User: What are the target and the starting design, and how do they fit together?

Expert: The target is an ANTAR domain-containing protein from Pseudonocardiaceae, possibly just one domain of it. All structures and binding effects here are computed predictions, not experimental findings.

User: Here is the target: MAEDRELATGLHELTALVLSTTDLAESLRHIAEITSLLVRGEPMTGVWLERRGRVTTATSSPALADLLDRGRREQGRGPATECPRRAEPCYVKDVSEELSQGPYRARMLADGVHSIYCHPLRSDGEVVGSLNLYSPVRQGFGVRERQVVRLTAAHAGVLLAAAVQAIDQAESAAQLREALACRAVIDQAIGVVVAQRGCDADTAFDLLRAASQNTNRKLVSIATAIMASASGGPPRPGRFRA

And the starting 70-residue minibinder: MTKNEFLKELKKLFNEYLFLAIKGASKKEKEKQEKKIEKFMKENSQFFSEKFQKSAIKEVLDASDAYAAS

In silico complex, binder last:
């Protein structure tokens, strides 16, 4: 009863914290921190997300960040890697008994990690990352704790989908603004060439294109140089009209 | 409505479903809340794709029911 209320409050707080930032890494850090707080024992929690071939990671604590950094050369050979590949939760109930001897197992035990639970993160039905929990006790993730992780991962998936979409939209808008600004400078340079040469706009454009091709420079660079020469200073970018 | 306002209300609606599941509410009561969530997302479809809306609802509500059963 009190735990159920704390869970609902924490899920609401997760939403508020993720929405307070425009930075994906900060959003992932909030997810890791809140997940740690919501799970009994406050296990160290890590999260990673793949977007456009890039992996972004975050952890609930510097200790976990250091632990994971020390294992970077081991090519990600653990349950956190297997979980998204299998698209199913992975539970190592006892690190000492269930993991093969090797650097990964040794490193987990040396830092006091005795059980590990990983849950896939989904966006639009696709696994895009995982939520990974590290406990100092064997069998640290009972049925209730695993359902808390599942519920938290589901909520995080909603928030991350919105955050990624916002980032993608901002990148697309910036590309459009750049294209419109480039178009404005090019149109200005066409006007200058028209005035200088007494030619029509199509002919002026062809001259700019030929200059671009002959010098292996982008068309906007040629136009910028024309405007700088004509005005004695850099041209003004065109205004973005929404 | 801003995207942030949309997400805050959506999470409130999801938490209401969670409380219904925890208290053992009837299938009919839970279905009423599910339809309320679906309607809210449909009315605000500018923020998410239709595929995302279906996936998000299913995953969150299924996880809520599983938690309540544990």
């Amino acid at each position: 009863m009190a735990e159920d209320r704390e869970l609902a409050t924490g899920l609401h707080e997760l939403t508020a914290l993720v929405l307070s930032t425009t930075d994906l890494a900060e959003s992932l850090r909030h997810i890791a921190e809140i997940t740690s707080l919501l799970v009994r024992g406050e296990p160290m929690t890590g999260v990673w997300l793949e977007r456009r071939g890039r992996v972004t990671t975050a952890t609930s604590s510097p200790a976990l960040a250091d632990l994971l950094d020390r294992g970077r050369r081991e090519q990600g050979r653990g349950p956190a890697t297997e979980c998204p590949r299998r698209a199913e939760p992975c539970y190592v109930k006892d690190v000492s008994e269930e993991l093969s001897q090797g650097p990964y197992r040794a490193r987990m035990l040396a830092d006091g990690v005795h059980s590990i639970y990983c849950h896939p993160l989904r966006s639009d039905g696709e696994v895009v990352g995982s939520l990974n929990l590290y406990s100092p006790v064997r069998q640290g993730f009972g049925v209730r704790e695993r359902q808390v992780v599942r519920l938290t991962a589901a909520h995080a998936g909603v928030l991350l989908a919105a955050a990624v979409q916002a980032i993608d939209q901002a990148e697309s808008a910036a590309q459009l603004r750049e294209a419109l600004a480039c178009r404005a400078v090019i149109d200005q340079a066409i006007g200058v060439v028209v005035a200088q040469r007494g030619c029509d706009a199509d002919t002026a454009f062809d001259l700019l294109r030929a200059a671009s091709q002959n010098t292996n420079r982008k068309l906007v660079s040629i136009a910028t140089a024309i405007m700088a020469s004509a005005s004695g200073g850099p041209p003004r970018p065109g205004r973005f009209r929404a | 409505m801003t995207k942030n306002e949309f997400l805050k209300e959506l999470k409130k609606l999801f938490n209401e479903y969670l409380f219904l599941a925890i208290k053992g509410a009837s299938k009919k009561e839970k279905e009423k809340q599910e339809k309320k969530i679906e309607k809210f997302m449909k009315e605000n479809s500018q923020f998410f794709s239709e595929k995302f809306q279906k996936s998000a609802i299913k995953e969150v509500l299924d996880a809520s029911d599983a938690y309540a059963a544990s």

Expert: The binder lays its first and third helices against a mostly helical site. The first runs along target Asp4 to Leu19 and also reaches Leu151 and His155. The third follows target Arg144 to Ala161, with binder Tyr67 hydrogen bonding to target Asp4 and Arg144. From a binder loop, Phe48 rests on target Ala162.

User: The first trial mutates binder Leu18 to Val, Ala63 to Glu and Tyr67 to Arg. What happens?

Expert: The variant is a far poorer predicted binder and cannot be placed reliably. In the parent, Leu18 and Ala63 meet target Leu151, while Tyr67 lies among target Leu7, Arg144 and Val148. Charges may suit these partly nonpolar surroundings badly, but no single mutation can be blamed.

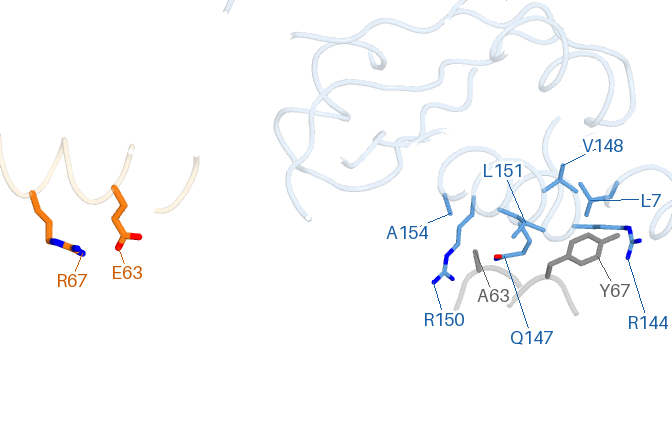
Tyr67 to Arg and Ala63 to Glu, overlaid on the parent's pose near target Arg144, Val148 and Leu151, with old side chains gray, new ones orange and target residues blue. These views use one predicted model apiece and draw its polar contacts as dashes; the description keeps to bonds found in a majority of the models.

User: What about Leu7 to Val with Ser64 to Arg?

Expert: This is predicted to be strongly deleterious, again leaving no dependable pose. Binder Leu7 bridges target Leu19 and Ala162, and Ser64 grazes target Leu151. Valine may be too short, or arginine too bulky.

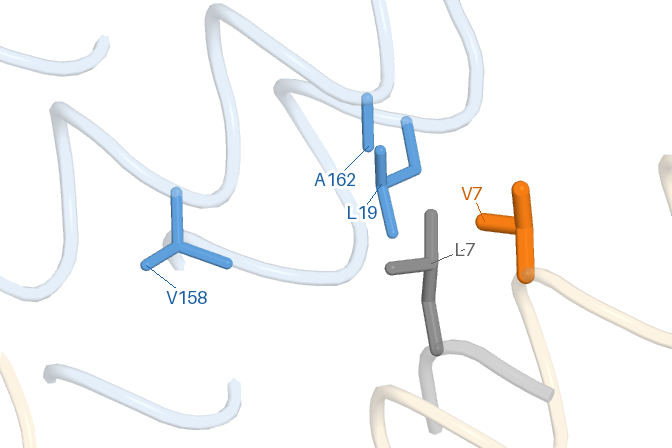
Leu7 to Val, with target Leu19, Val158 and Ala162.

User: And Leu61 to Ile?

Expert: It is predicted to be neutral. Neither side chain makes lasting contact with the target, so the parent stays.

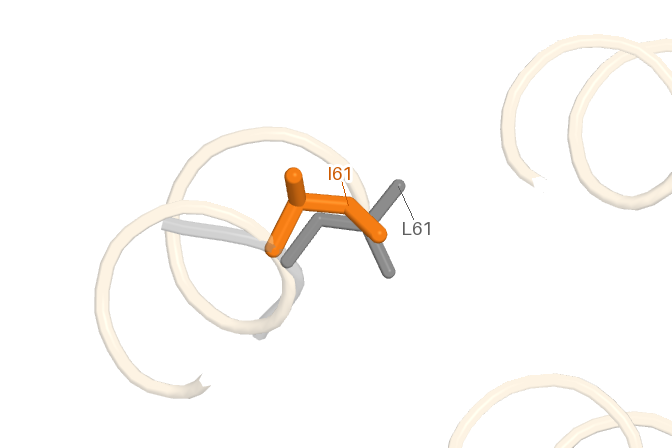
Leu61 to Ile, with no target residue close enough to draw.

User: How do Lys3 to Tyr and Phe52 to Arg fare?

Expert: The pair is expected to reduce affinity. Tyr3 gains hydrogen bonds to the target backbone, and Arg52 forms a salt bridge with target Asp124, but Phe52's contacts with target Val158 and Ala161 disappear. The new polar bonds may not repay that lost nonpolar cover.

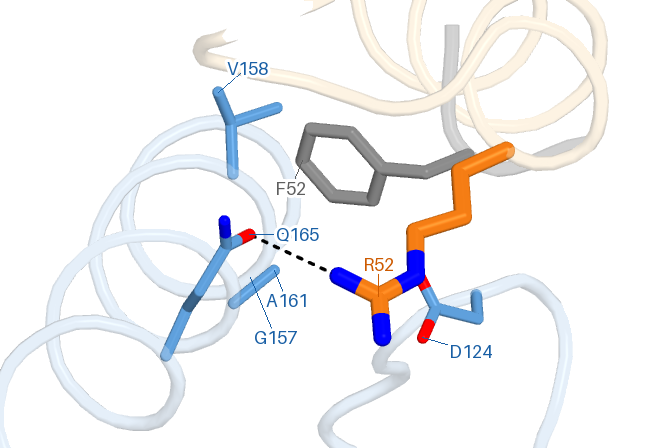
Phe52 to Arg, with target Asp124, Val158, Ala161 and Gln165.

User: What does Leu18 to Asn do by itself?

Expert: The variant is predicted to bind more weakly. Leucine sits against target Leu151, which the shorter, polar asparagine only brushes. This suggests the position needs nonpolar bulk.

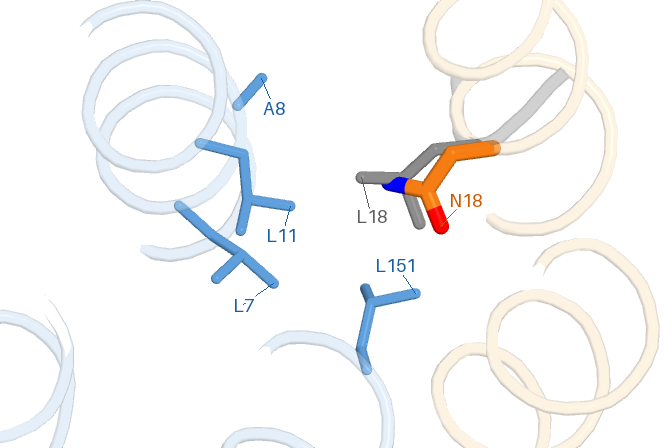
Leu18 to Asn, with target Leu7, Ala8, Leu11 and Leu151.

User: And Phe19 to Gln?

Expert: This mutation is predicted to be beneficial and is carried into the new parent. Phenylalanine leans on target Arg5 and Ala8, whereas glutamine just skims Ala8. The reduced contact does not explain the gain.

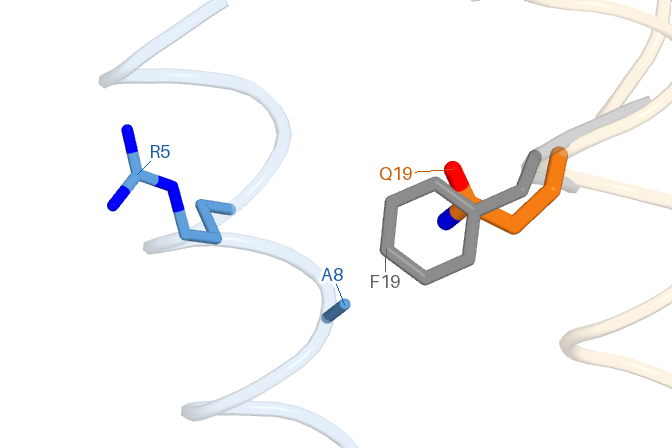
Phe19 to Gln, with target Arg5 and Ala8.

User: What comes of Ser64 to Thr with Ala66 to Gly?

Expert: The variant outperforms the parent in silico, and both mutations are kept. These positions stay marginal, with Thr64 near target Leu151 and Gly66 near target Gln147. Binder Leu18 shifts from target Leu151 to Ala8, so a small repositioning may be involved, though the cause is unclear.

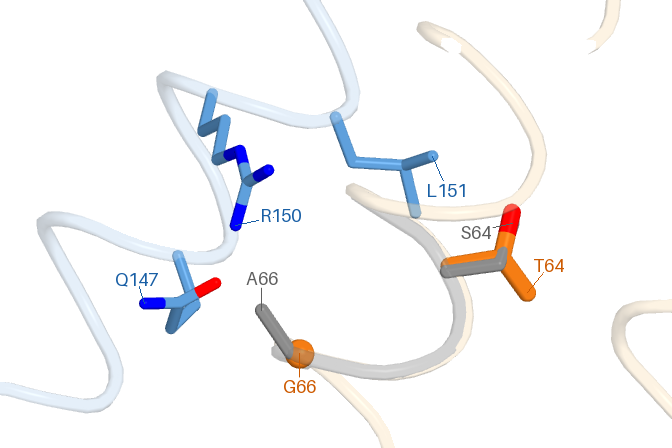
Ala66 to Gly and Ser64 to Thr, with target Gln147, Arg150 and Leu151.

User: How about Phe14 to Leu and Tyr67 to Phe?

Expert: Together they make a poorer predicted binder. Leu14 still meets target His155, and Phe67 keeps most of the ring's contacts, but without the hydroxyl the hydrogen bonds to target Asp4 and Arg144 vanish. That is a plausible cause, although binder Phe47 also loses its backbone bond to target Gln165.

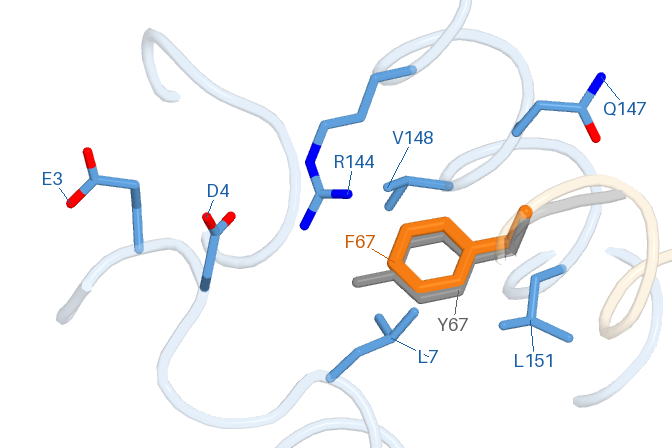
Tyr67 to Phe, with target Asp4, Leu7, Arg144 and Val148.

User: What about Lys11 to Gln, Glu59 to Ala and Val60 to Ile?

Expert: These are expected to enhance affinity, and all three join the parent. Gln11 preserves lysine's hydrogen bond to target His12 and its contact with Thr15. Ala59 gives up a salt bridge to target Arg122, which therefore seems dispensable. Ile60 sits on target Ala154 and His155 as valine does, and binder Phe48 now reaches target Val158. The credit cannot be divided.

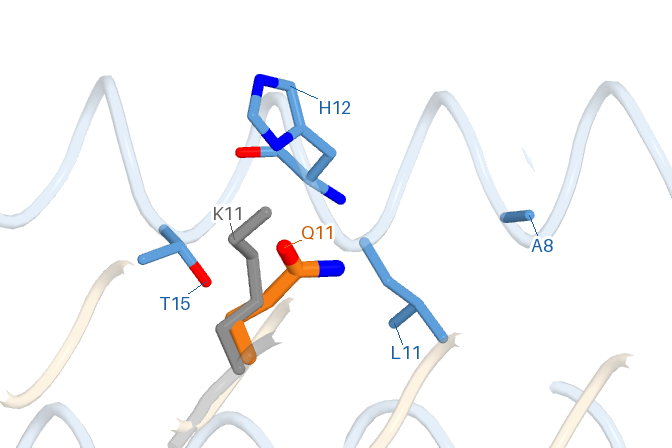
Lys11 to Gln, with target Ala8, Leu11, His12 and Thr15.

User: And Asn4 to Asp, Gln11 to Leu and Phe48 to Tyr?

Expert: The variant is predicted to bind much more weakly. Asp4 largely lets go of target Leu19, and Leu11 touches target Leu159 but cannot hydrogen bond to His12. Tyr48 leaves the patch that phenylalanine covers, target Val158, Ala161, Ala162 and Gln165, perhaps because the hydroxyl fits poorly there. Any of these could contribute.

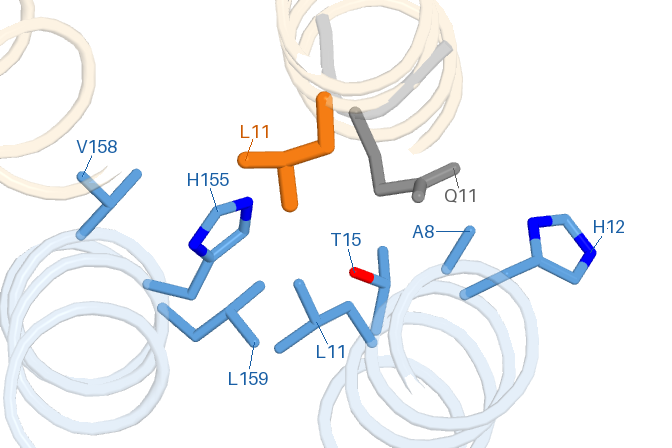
Gln11 to Leu, with target His12, Thr15, His155 and Leu159.

User: What happens with Leu18 to Ile, Ile22 to Leu and Tyr67 to Ile?

Expert: The combination underperforms badly in silico, and its placement is uncertain. In the parent, Leu18 touches target Ala8 and Ile22 touches target Asp4. The likeliest cost is at position 67, where isoleucine has neither tyrosine's broad ring nor its hydroxyl, but that is an inference.

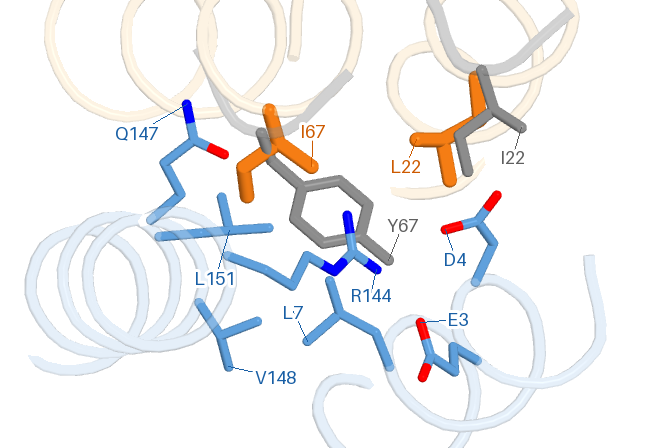
Tyr67 to Ile and Ile22 to Leu, with target Asp4, Leu7, Arg144 and Val148.

User: How do Leu18 to Phe, Gln19 to Ile and Ile60 to Val compare?

Expert: They are predicted to be neutral overall, so the parent is unchanged. Phe18 spreads beyond target Ala8 to Asp4, Leu7 and Leu151, Ile19 makes no sustained contact, and Val60 keeps target Ala154 and His155. Position 18 seems to have room for a ring, though gains and losses could be cancelling.

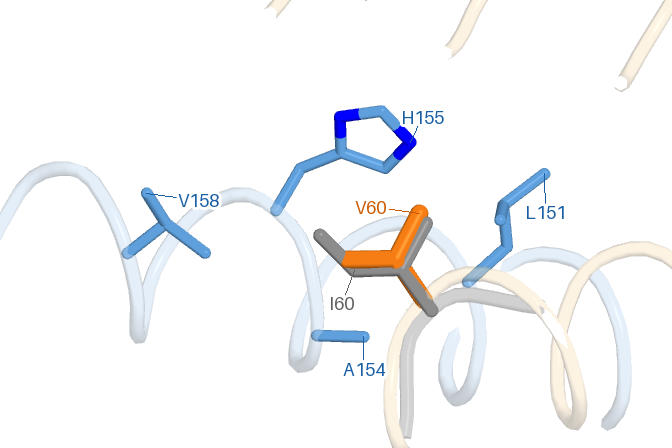
Ile60 to Val, with target Leu151, Ala154, His155 and Val158.

User: And Gln11 to Ser with Phe48 to His?

Expert: This pair is expected to reduce affinity. Ser11 hydrogen bonds to target Thr15 instead of His12, while His48 comes away from the patch around target Ala162. As in the trial with Tyr48, binder Phe14 loses target His155 and Phe47 loses target Gln165. Both trials alter positions 11 and 48, so their roles remain entangled.

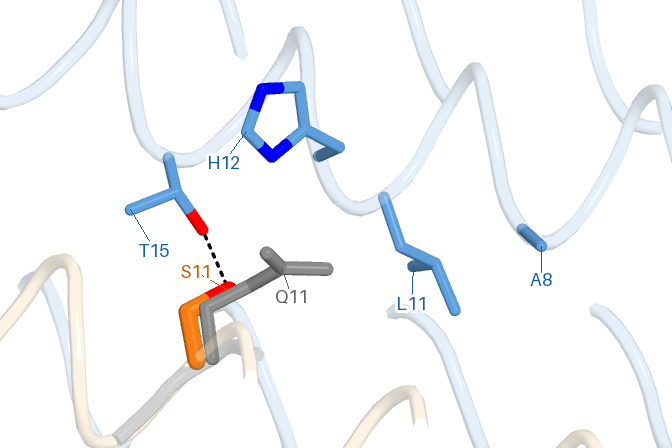
Gln11 to Ser, with target Ala8, Leu11, His12 and Thr15.

User: What does Lys3 to Leu do?

Expert: Predicted affinity is about the same, and the mutation is not kept. A hydrogen bond to target Gln165 gives way to nonpolar contact with Ala162, apparently an even trade.

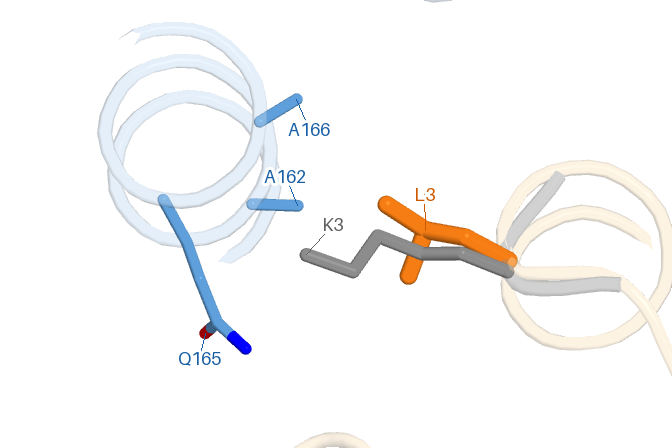
Lys3 to Leu, with target Ala162, Gln165 and Ala166.

User: And Lys3 to Glu with Lys8 to Val?

Expert: The variant performs much like the parent in silico and does not replace it. Glu3 drops the bond to target Gln165, and Val8 only grazes target Leu19, where lysine rests. Neither lysine appears essential.

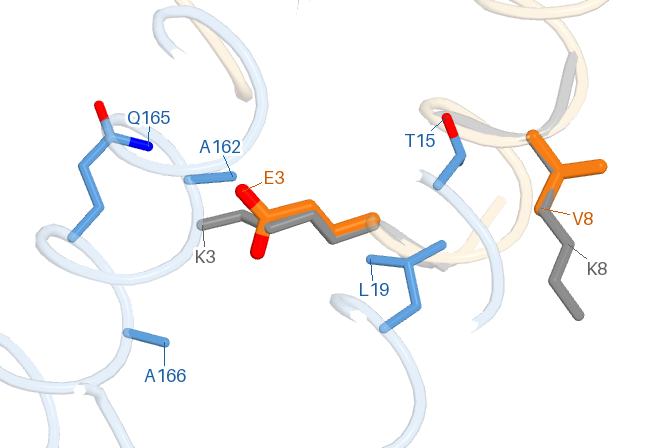
Lys3 to Glu and Lys8 to Val, with target Leu19, Ala162 and Gln165.

User: What about Asn15 to Tyr?

Expert: It is predicted to be deleterious. Tyrosine presses on target Ala8, which asparagine hardly reaches, but binder Gln11 switches its hydrogen bond from target His12 to His155, and Phe48 loses target Val158. The larger ring may nudge its neighbors out of place.

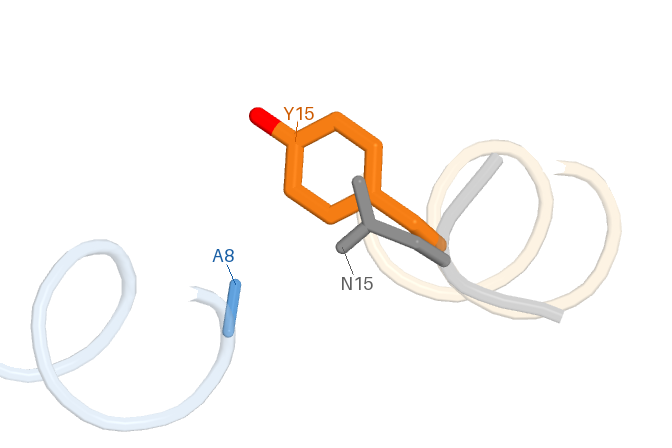
Asn15 to Tyr, with target Ala8.

User: Which design is best overall?

Expert: It is the parent carrying Lys11 to Gln, Phe19 to Gln, Glu59 to Ala, Val60 to Ile, Ser64 to Thr and Ala66 to Gly. It is a far better predicted binder than the start, with a confidently modelled interface.

Its sequence is: MTKNEFLKELQKLFNEYLQLAIKGASKKEKEKQEKKIEKFMKENSQFFSEKFQKSAIKAILDATDGYAAS

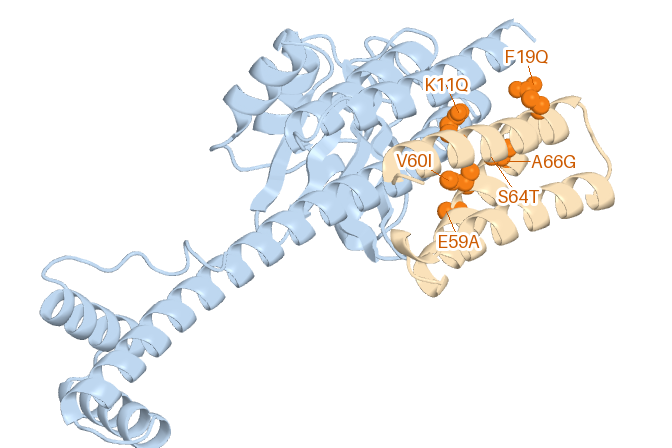
The final complex, with the target pale blue, the binder pale orange and side chains that differ from the start as orange spheres.

User: So what does this target want from a binder?

Expert: The predictions favor aromatic anchors supported by well-placed hydrogen bonds. Binder Tyr67 offers a ring to target Leu7 and Val148 and a hydroxyl to Asp4 and Arg144, while binder Phe48 and Phe52 cover target Val158 and Ala161. Every variant replacing one of these fares worse, though always alongside other mutations.

Between the anchors, the predictions favor nonpolar side chains at binder positions 18 and 60, and probably Leu7 against target Leu19, a small residue at 63, and a polar residue at 11 long enough to reach target His12. Glutamine is preferred to phenylalanine at 19, while positions 3, 8 and 61 look tolerant. They disfavor asparagine at 18 and tyrosine at 15, and suggest avoiding trades of nonpolar cover for salt bridges, since added contacts do not always bring tighter predicted binding.